# Shaping a Nanobody Interface on a Ferritin-like Protein

The target was a ferritin-like domain-containing protein from Mesorhizobium: MPPRETPLQMAERHVCQGEALITRQRALIDRLARDGHPTDEARKLLREFLEAQAEHVAHWQRLLNSN

The starting binder was a 118-residue nanobody: EVQLVESGGGVVQPGGSLRLSCAASGFTSGDPIMYWYRQAAGIERELIATIVSPTYVLYVDSVKGRFTISRDNSENTMYLQMNSLRAEDTGLYYCARRHGDGPGERYWGQGTLVTVSS

Predicted structure:
């Protein structure tokens, strides 16, 4: 039987993926700053990732509390 | 009616600390997503921190390690502890609260001014 991701498992995956995106984006910003390159667009995207991550975590916590 | 009121801003020397408060009223119970933004002269208001729950907080890189967001739901108040302040932290600090279920509009406070100068 092919594995089927539950809503809780999907929410956990989104939280993990969001954390990875934020970590990579911070590393990019650090590299750009070190090399003297503009960071404005990269910082704007980081803020978008942080807002999305807040939604992922809120959803995940709602599913945890419904059990 | 919904209100957010910031307080705790002021003038501080570089390296100093301030604690901002955001008092919320007119909201029903729950742990909604809340945010701190700041606006320096001549630029757009920018997100600096968000609190999703008592145990899950997020920061932009420029404040991570220096600022701490927290919330006391019994007092319906959010805080921003700001340490190791720098001149570039000068600006108007706003609290915000999520409007509805999506990443859409925010309820905004009127802001509290932080000035970091020697």
């Amino acid at each position: 039987m092919p594995p089927r991701e539950t809503p809780l498992q999907m929410a956990e995956r989104h939280v993990c993926q969001g954390e990875a995106l934020i970590t990579r984006q911070r590393a990019l910003i650090d590299r750009l700053a070190r090399d003297g390159h503009p960071t404005d667009e990269a910082r704007k995207l980081l803020r978008e990732f942080l807002e999305a991550q807040a939604e992922h975590v809120a959803h995940w916590q709602r599913l945890l509390n419904s059990n | 009616e919904v209100q957010l009121v910031e307080s705790g801003g002021g003038v501080v020397q570089p390296g100093g600390s301030l604690r901002l408060s955001c008092a919320a009223s007119g909201f029903t119970s729950g742990d909604p997503i809340m945010y701190w933004y700041r606006q320096a002269a001549g630029i757009e208001r920018e997100l600096i921190a968000t609190i999703v729950s008592p145990t899950y907080v997020l920061y932009v890189d420029s404040v991570k390690g220096r600022f701490t967001i927290s919330r006391d739901n019994s007092e319906n108040t959010m805080y921003l502890q700001m340490n190791s302040l720098r001149a570039e932290d000068t600006g108007l600090y706003y609290c915000a609260r999520r409007h509805g279920d999506g990443p859409g509009e925010r309820y905004w406070g009127q802001g509290t001014l932080v000035t970091v100068s020697s």

The site lay on the target's helices. Target residues L50, A54, V57 and A58 formed a nonpolar patch, bordered by polar Q53 and Q61, acidic E19, D30, E51 and E55, and basic R26, R43 and R47. The nanobody met this surface with its three CDR loops and part of its framework.

Every structure here, and every judgment of how a mutation affected binding, was computed rather than measured. Each round mutated the best binder so far, called the parent. Residues are numbered sequentially along each chain, not by an antibody scheme.

## Round 1

The binder received Y to L at position 56 and R to E at position 98. In CDR2, Y56 had hydrogen-bonded to target E19 and Q53 and rested against Q53 and V57. In CDR3, R98 had formed a salt bridge with target E55.

With both in place, the binder was predicted to bind far worse, and no reliable pose emerged. Lost hydrogen bonds and repulsion from E55 could each have contributed.

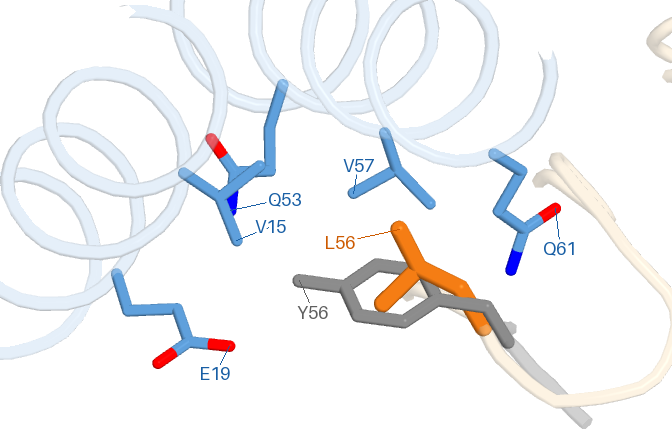
Y to L at position 56 on the parent's pose, with the old side chain gray, the new one orange, and target residues including E19, Q53 and V57 blue. The close-ups each come from a single predicted structure, whose polar contacts are dashed; the text counts only contacts that most of the models share.

## Round 2

The mutation was V to D at position 52, where the CDR2 valine had nestled against target A54, V57 and A58.

The computed call was far worse. The variant could not be placed with confidence, probably because burying a carboxylate against nonpolar side chains strips it of water without offering a partner.

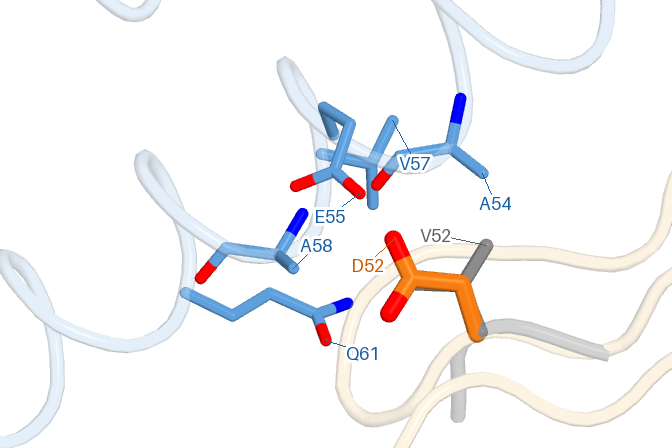
V to D at position 52 on the parent's pose, beside target A54, V57 and A58.

## Round 3

I to V at position 33 accompanied Y to H at position 56. In CDR1, I33 had touched target A54, E55 and A58, while Y56 had bonded to target E19 and Q53.

Computationally, this binder compared unfavorably with the parent, and its pose was uncertain. Both replacements were smaller and may have left gaps, but their effects could not be separated.

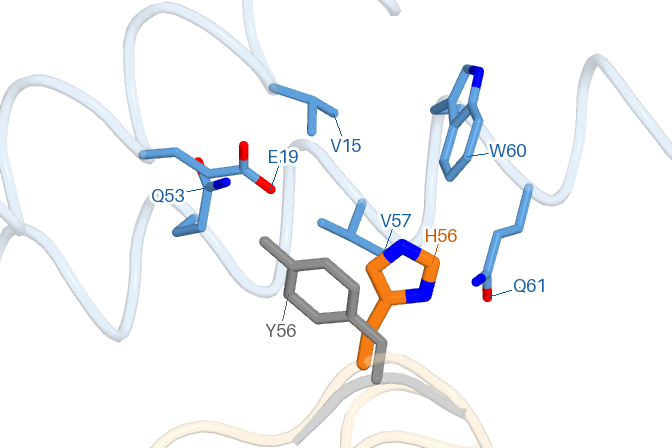
Y to H at position 56 on the parent's pose, near target E19, Q53 and V57.

## Round 4

I to F at position 33 replaced the isoleucine lying against target A54, E55 and A58.

With phenylalanine there, the binder was expected to bind worse. No dependable complex resulted; the rigid ring may have fitted poorly so close to the helix.

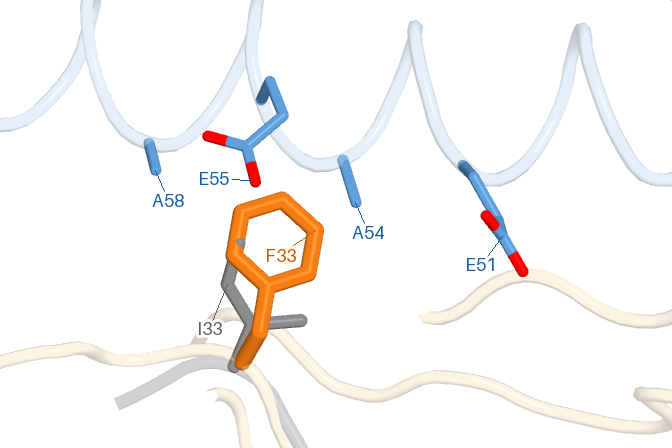
I to F at position 33 on the parent's pose, facing target A54, E55 and A58.

## Round 5

Y to K at position 56 exchanged the ring that touched target E19, Q53 and V57 for a flexible, positive chain.

The prediction was weaker binding, with no trustworthy geometry. Lysine could in principle pair with E19, but charge apparently could not replace a flat ring tipped with a hydroxyl.

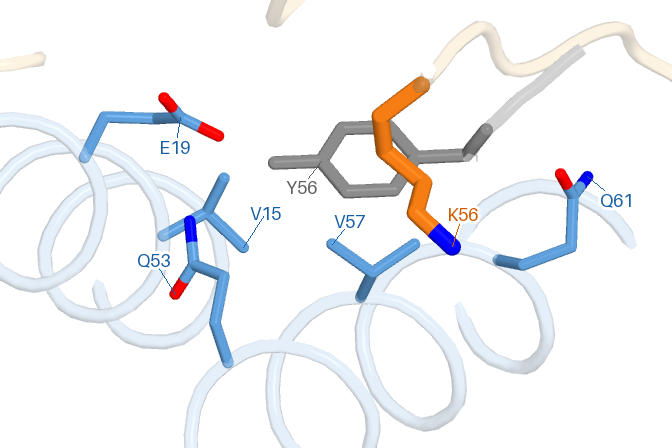
Y to K at position 56, with target E19, Q53 and V57.

## Round 6

Y to R at position 56 was paired with L to T at position 58. Binder Y56 had bonded to target E19 and Q53, and its CDR2 neighbor L58 had covered target L50, Q53 and A54.

In the computation, the variant bound less well than the parent, and its placement remained unresolved. Losing the ring, the leucine's nonpolar bulk, or both may have been responsible.

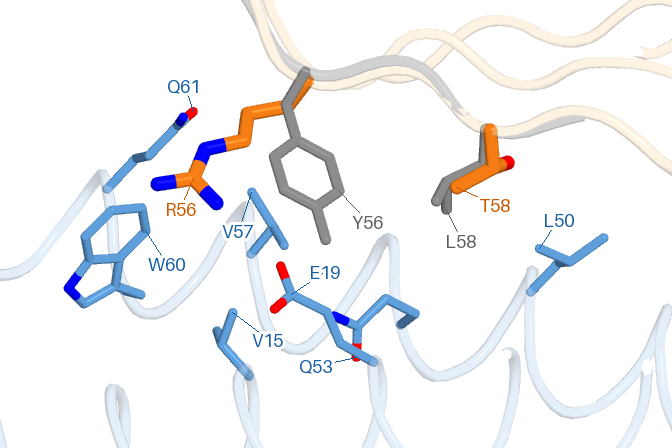
Y to R at position 56 and L to T at position 58 on the parent's pose, near target E19, L50 and Q53.

## Round 7

The mutations were S to T at position 53 and G to P at position 100. In CDR2, S53 had hydrogen-bonded to target Q61; in CDR3, G100 had made no lasting contact.

With these in place, the binder was predicted to bind far better, and it became the parent. T53 now leaned against target Q61 instead of bonding to it. P100 had no persistent partner, but binder P103 gained contact with target E55. Threonine's extra methyl may have improved the fit, and proline may have stiffened CDR3; neither was tested alone.

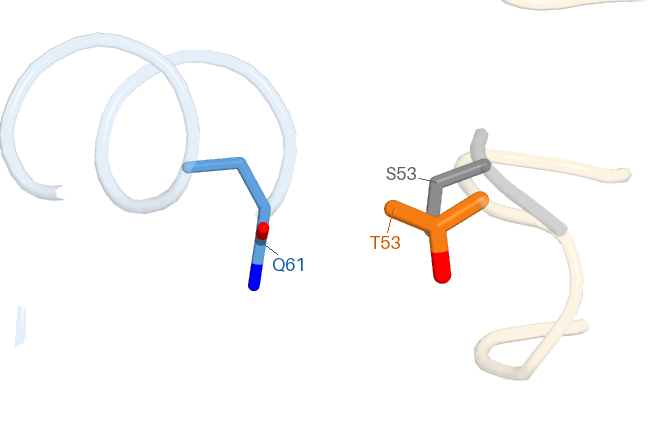
S to T at position 53, beside target Q61.

## Round 8

The new parent received V to W at position 52, where valine had met target A54, V57 and A58.

The computed verdict was far worse. The binder adopted another pose, with W52 against target V15, C16 and E19. The indole was probably too large for the space valine had filled.

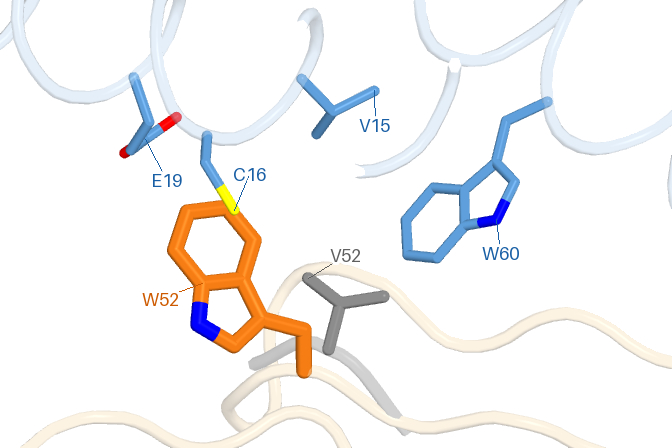
V to W at position 52, with the parent laid onto the variant's pose near target V15, C16 and E19.

## Round 9

I to L at position 33 moved the branch point of the side chain touching target A54, E55 and A58.

Computationally, this binder fell far below the parent. The pose shifted, and L33 reached A54 and E55 but not A58. Since the two residues are isomers, shape seemed to matter here beyond size or hydrophobicity.

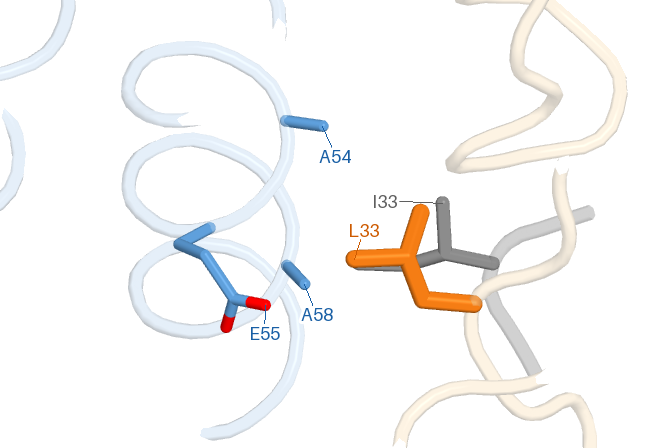
I to L at position 33, with target A54, E55 and A58.

## Round 10

Y to L at position 56 was made alone. The tyrosine had bonded to target E19 and Q53 while lying against Q53 and V57.

With leucine in place, the binder was expected to bind worse. It sat differently, and L56 touched only target V57, suggesting that tyrosine's hydrogen bonds helped set the orientation.

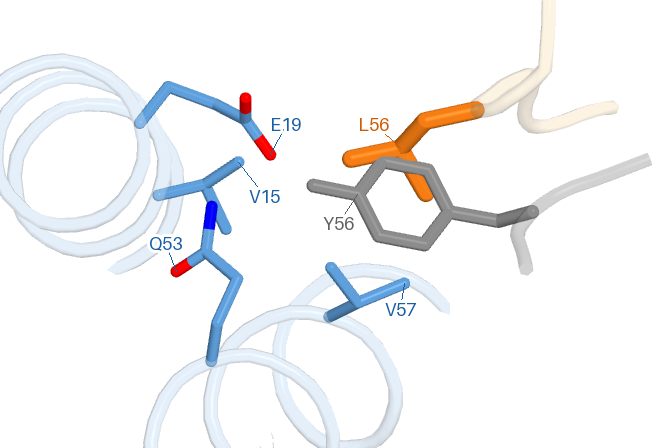
Y to L at position 56, with target E19, Q53 and V57.

## Round 11

R to D at position 98 reversed the charge of the residue that had lain against target E55 in a salt bridge.

The predicted result was far worse, and no credible pose was found. An attraction to E55 had probably become a repulsion.

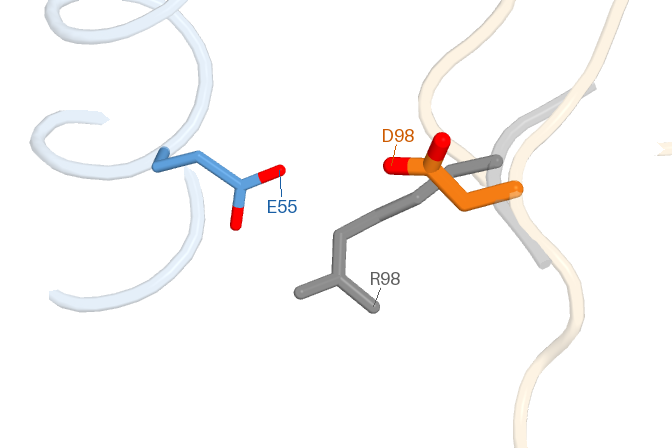
R to D at position 98 on the parent's pose, opposite target E55.

## Round 12

L to R at position 58 came with G to S at position 104. L58 had covered target L50, Q53 and A54, whereas G104 in CDR3 had no regular partner.

The modelled binder compared very unfavorably with the parent and lacked a well-defined pose. A long, charged side chain likely suited the nonpolar patch poorly, although serine might also have disturbed CDR3.

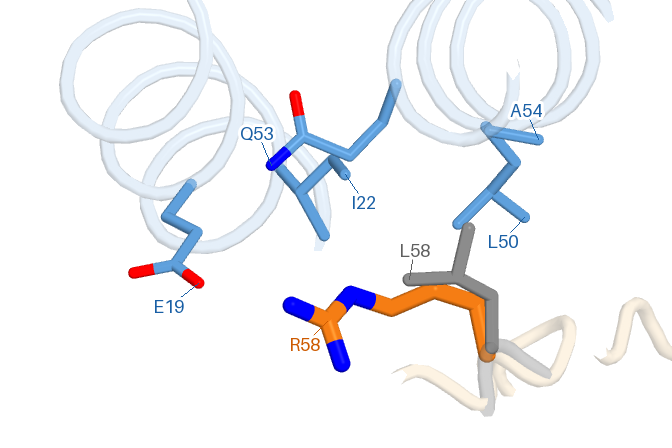
L to R at position 58 on the parent's pose, near target L50, Q53 and A54.

## Round 13

This round combined I to M at position 33 with L to N at position 58. I33 had touched target A54, E55 and A58, and L58 had touched target L50, Q53 and A54.

With both present, predicted binding was far weaker. In a different pose, M33 met target E12, V15, C16 and W60, and N58 met target L64. Either mutation may have loosened the fit around A54.

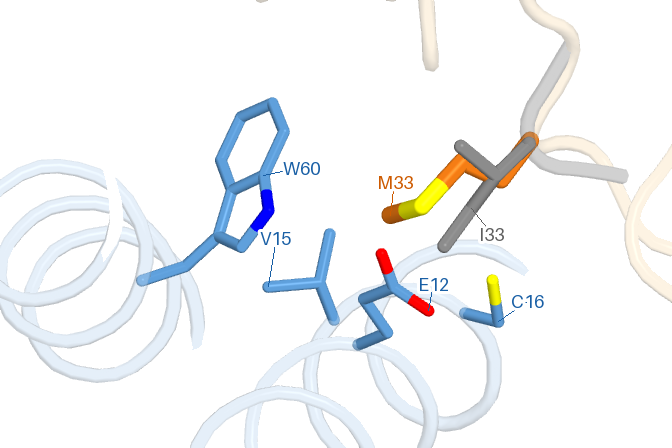
I to M at position 33, with the parent laid onto the variant's pose near target E12, V15, C16 and W60.

## Round 14

P to K at position 103 replaced the CDR3 proline resting on target E55.

The computed call was far worse. K103 found no stable partner despite its positive charge, while binder D61 came against target R26. Proline restricts the backbone, so its value may have lain more in shaping the loop than in touching E55.

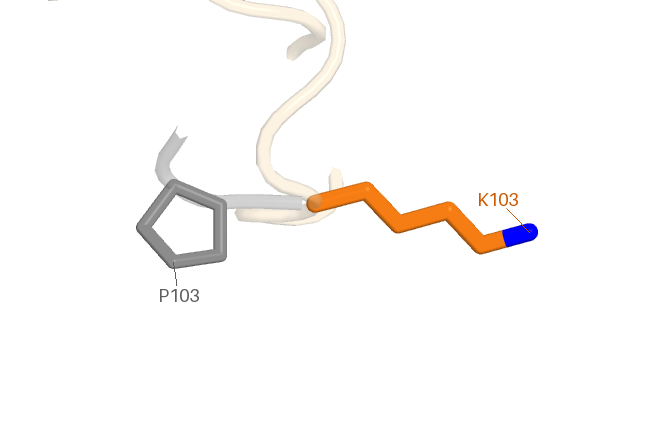
P to K at position 103, with the parent laid onto the variant's pose and no target residue near enough to draw.

## Round 15

G to N at position 102 altered a CDR3 residue that had no sustained contact with the target.

Computationally, this binder bound more favorably than the parent, which it replaced. N102 made no sustained contact either, and binder P103 no longer touched target E55. The contacts did not explain the gain, though replacing glycine may have reduced the loop's flexibility.

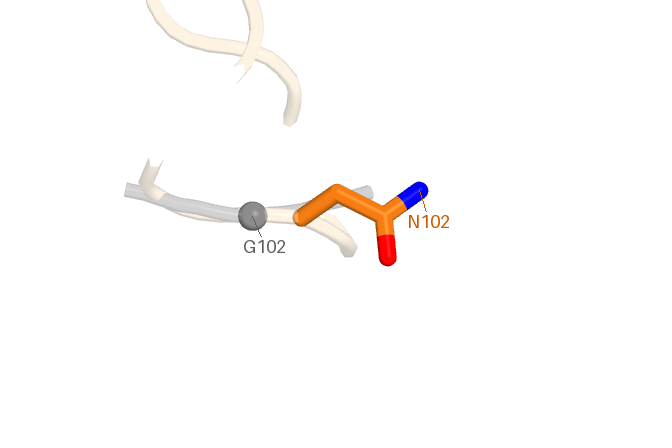
G to N at position 102, with no target residue near enough to draw.

## Round 16

V to A at position 52 was combined with Y to N at position 59. V52 had touched target A54, V57 and A58; the backbone of Y59, in CDR2, had hydrogen-bonded to target R26.

With this pair in place, the binder was predicted to bind far worse. A52 lost target A58, while N59 kept the backbone bond. Binder Y37 gained a hydrogen bond to target E51, and binder T53 reached target V57. Binder K64 stopped resting on target R26, leaving their like charges close. An underfilled space at position 52 was a plausible cause, but was not isolated.

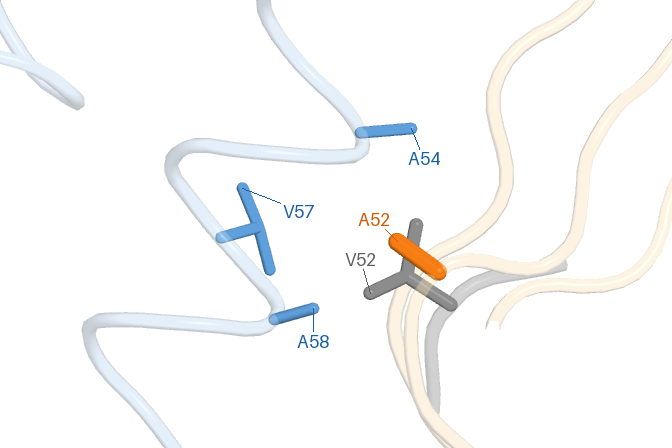
V to A at position 52, with target A54, V57 and A58.

## Round 17

The mutation was I to W at position 33, where this parent's isoleucine had touched target A54 and A58.

The prediction was far worse, with no convincing placement. Like phenylalanine, tryptophan probably could not match the shape of the space beside these alanines.

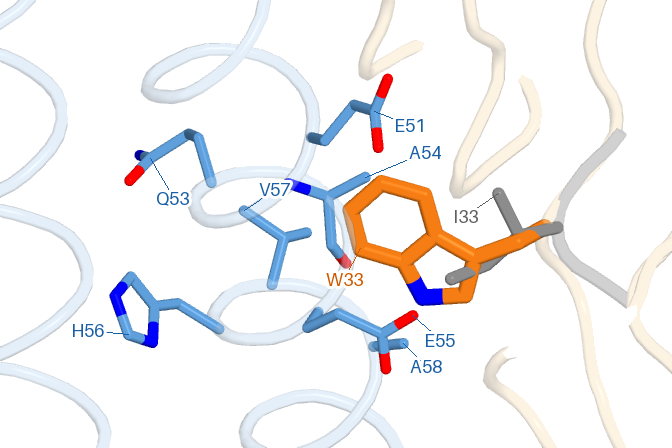
I to W at position 33 on the parent's pose, facing target A54, E55 and A58.

## Round 18

The binder received Y to L at position 56 and V to I at position 57. Y56 had bonded to target E19 and Q53 and touched target V57; the binder's own V57 had made no consistent contact.

Computed binding was far less favorable than the parent's. In a changed pose, L56 touched target E19 and V57 without hydrogen bonds, and binder I57 remained unengaged. Losing tyrosine probably contributed, as in round 10.

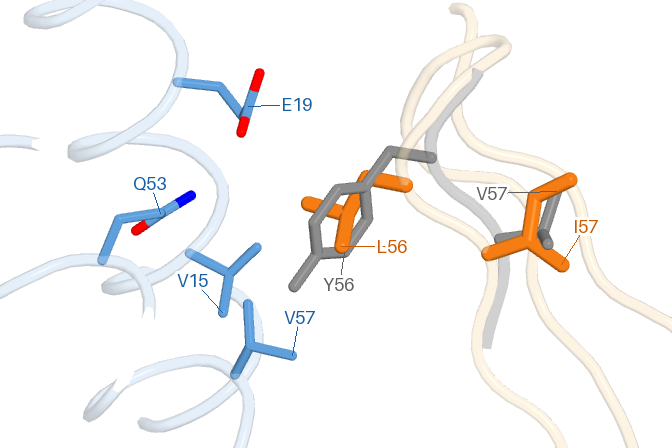
Y to L at position 56 and V to I at position 57, with the parent laid onto the variant's pose near target E19, Q53 and V57.

## What the target wants from a binder

The best design came from round 15 and was predicted to bind far better than the start. It carried S to T at position 53, G to P at position 100 and G to N at position 102, and its interface was modelled with confidence.

Its sequence was: EVQLVESGGGVVQPGGSLRLSCAASGFTSGDPIMYWYRQAAGIERELIATIVTPTYVLYVDSVKGRFTISRDNSENTMYLQMNSLRAEDTGLYYCARRHPDNPGERYWGQGTLVTVSS

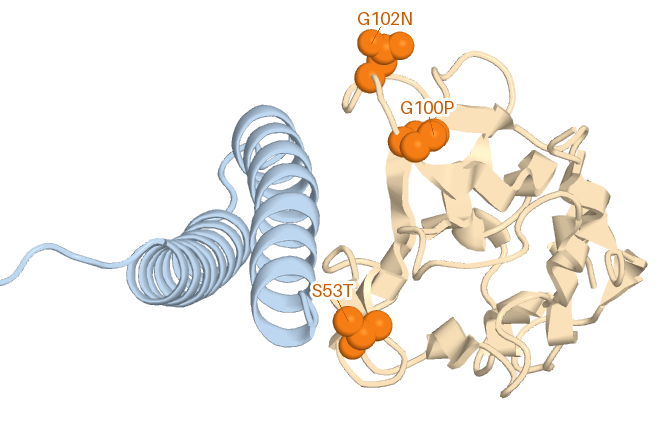
The whole complex, with the target pale blue, the binder pale orange and the side chains that differ from the start as orange spheres.

The predictions favor closely fitted aliphatic side chains over target L50, A54, V57 and A58, supplied by binder I33, V52 and L58. Beside them, they favor tyrosine at binder position 56 for hydrogen bonds to target E19 and Q53, and arginine at 98 opposite target E55. They also favor binder T53 together with P100, and N102 and P103 in CDR3, where loop shape may matter more than direct contact. Salt bridges from binder E46, D61 and R106 to target R47, R26 and E51, respectively, edged the final interface but were not tested.

The predictions disfavor charge or great bulk at binder position 52, aromatic rings or even leucine at 33, replacing the tyrosine at 56, an acid at 98, and lysine at 103. Smaller residues at 33 or 52 and polar ones at 58 also fared poorly, though only alongside other mutations.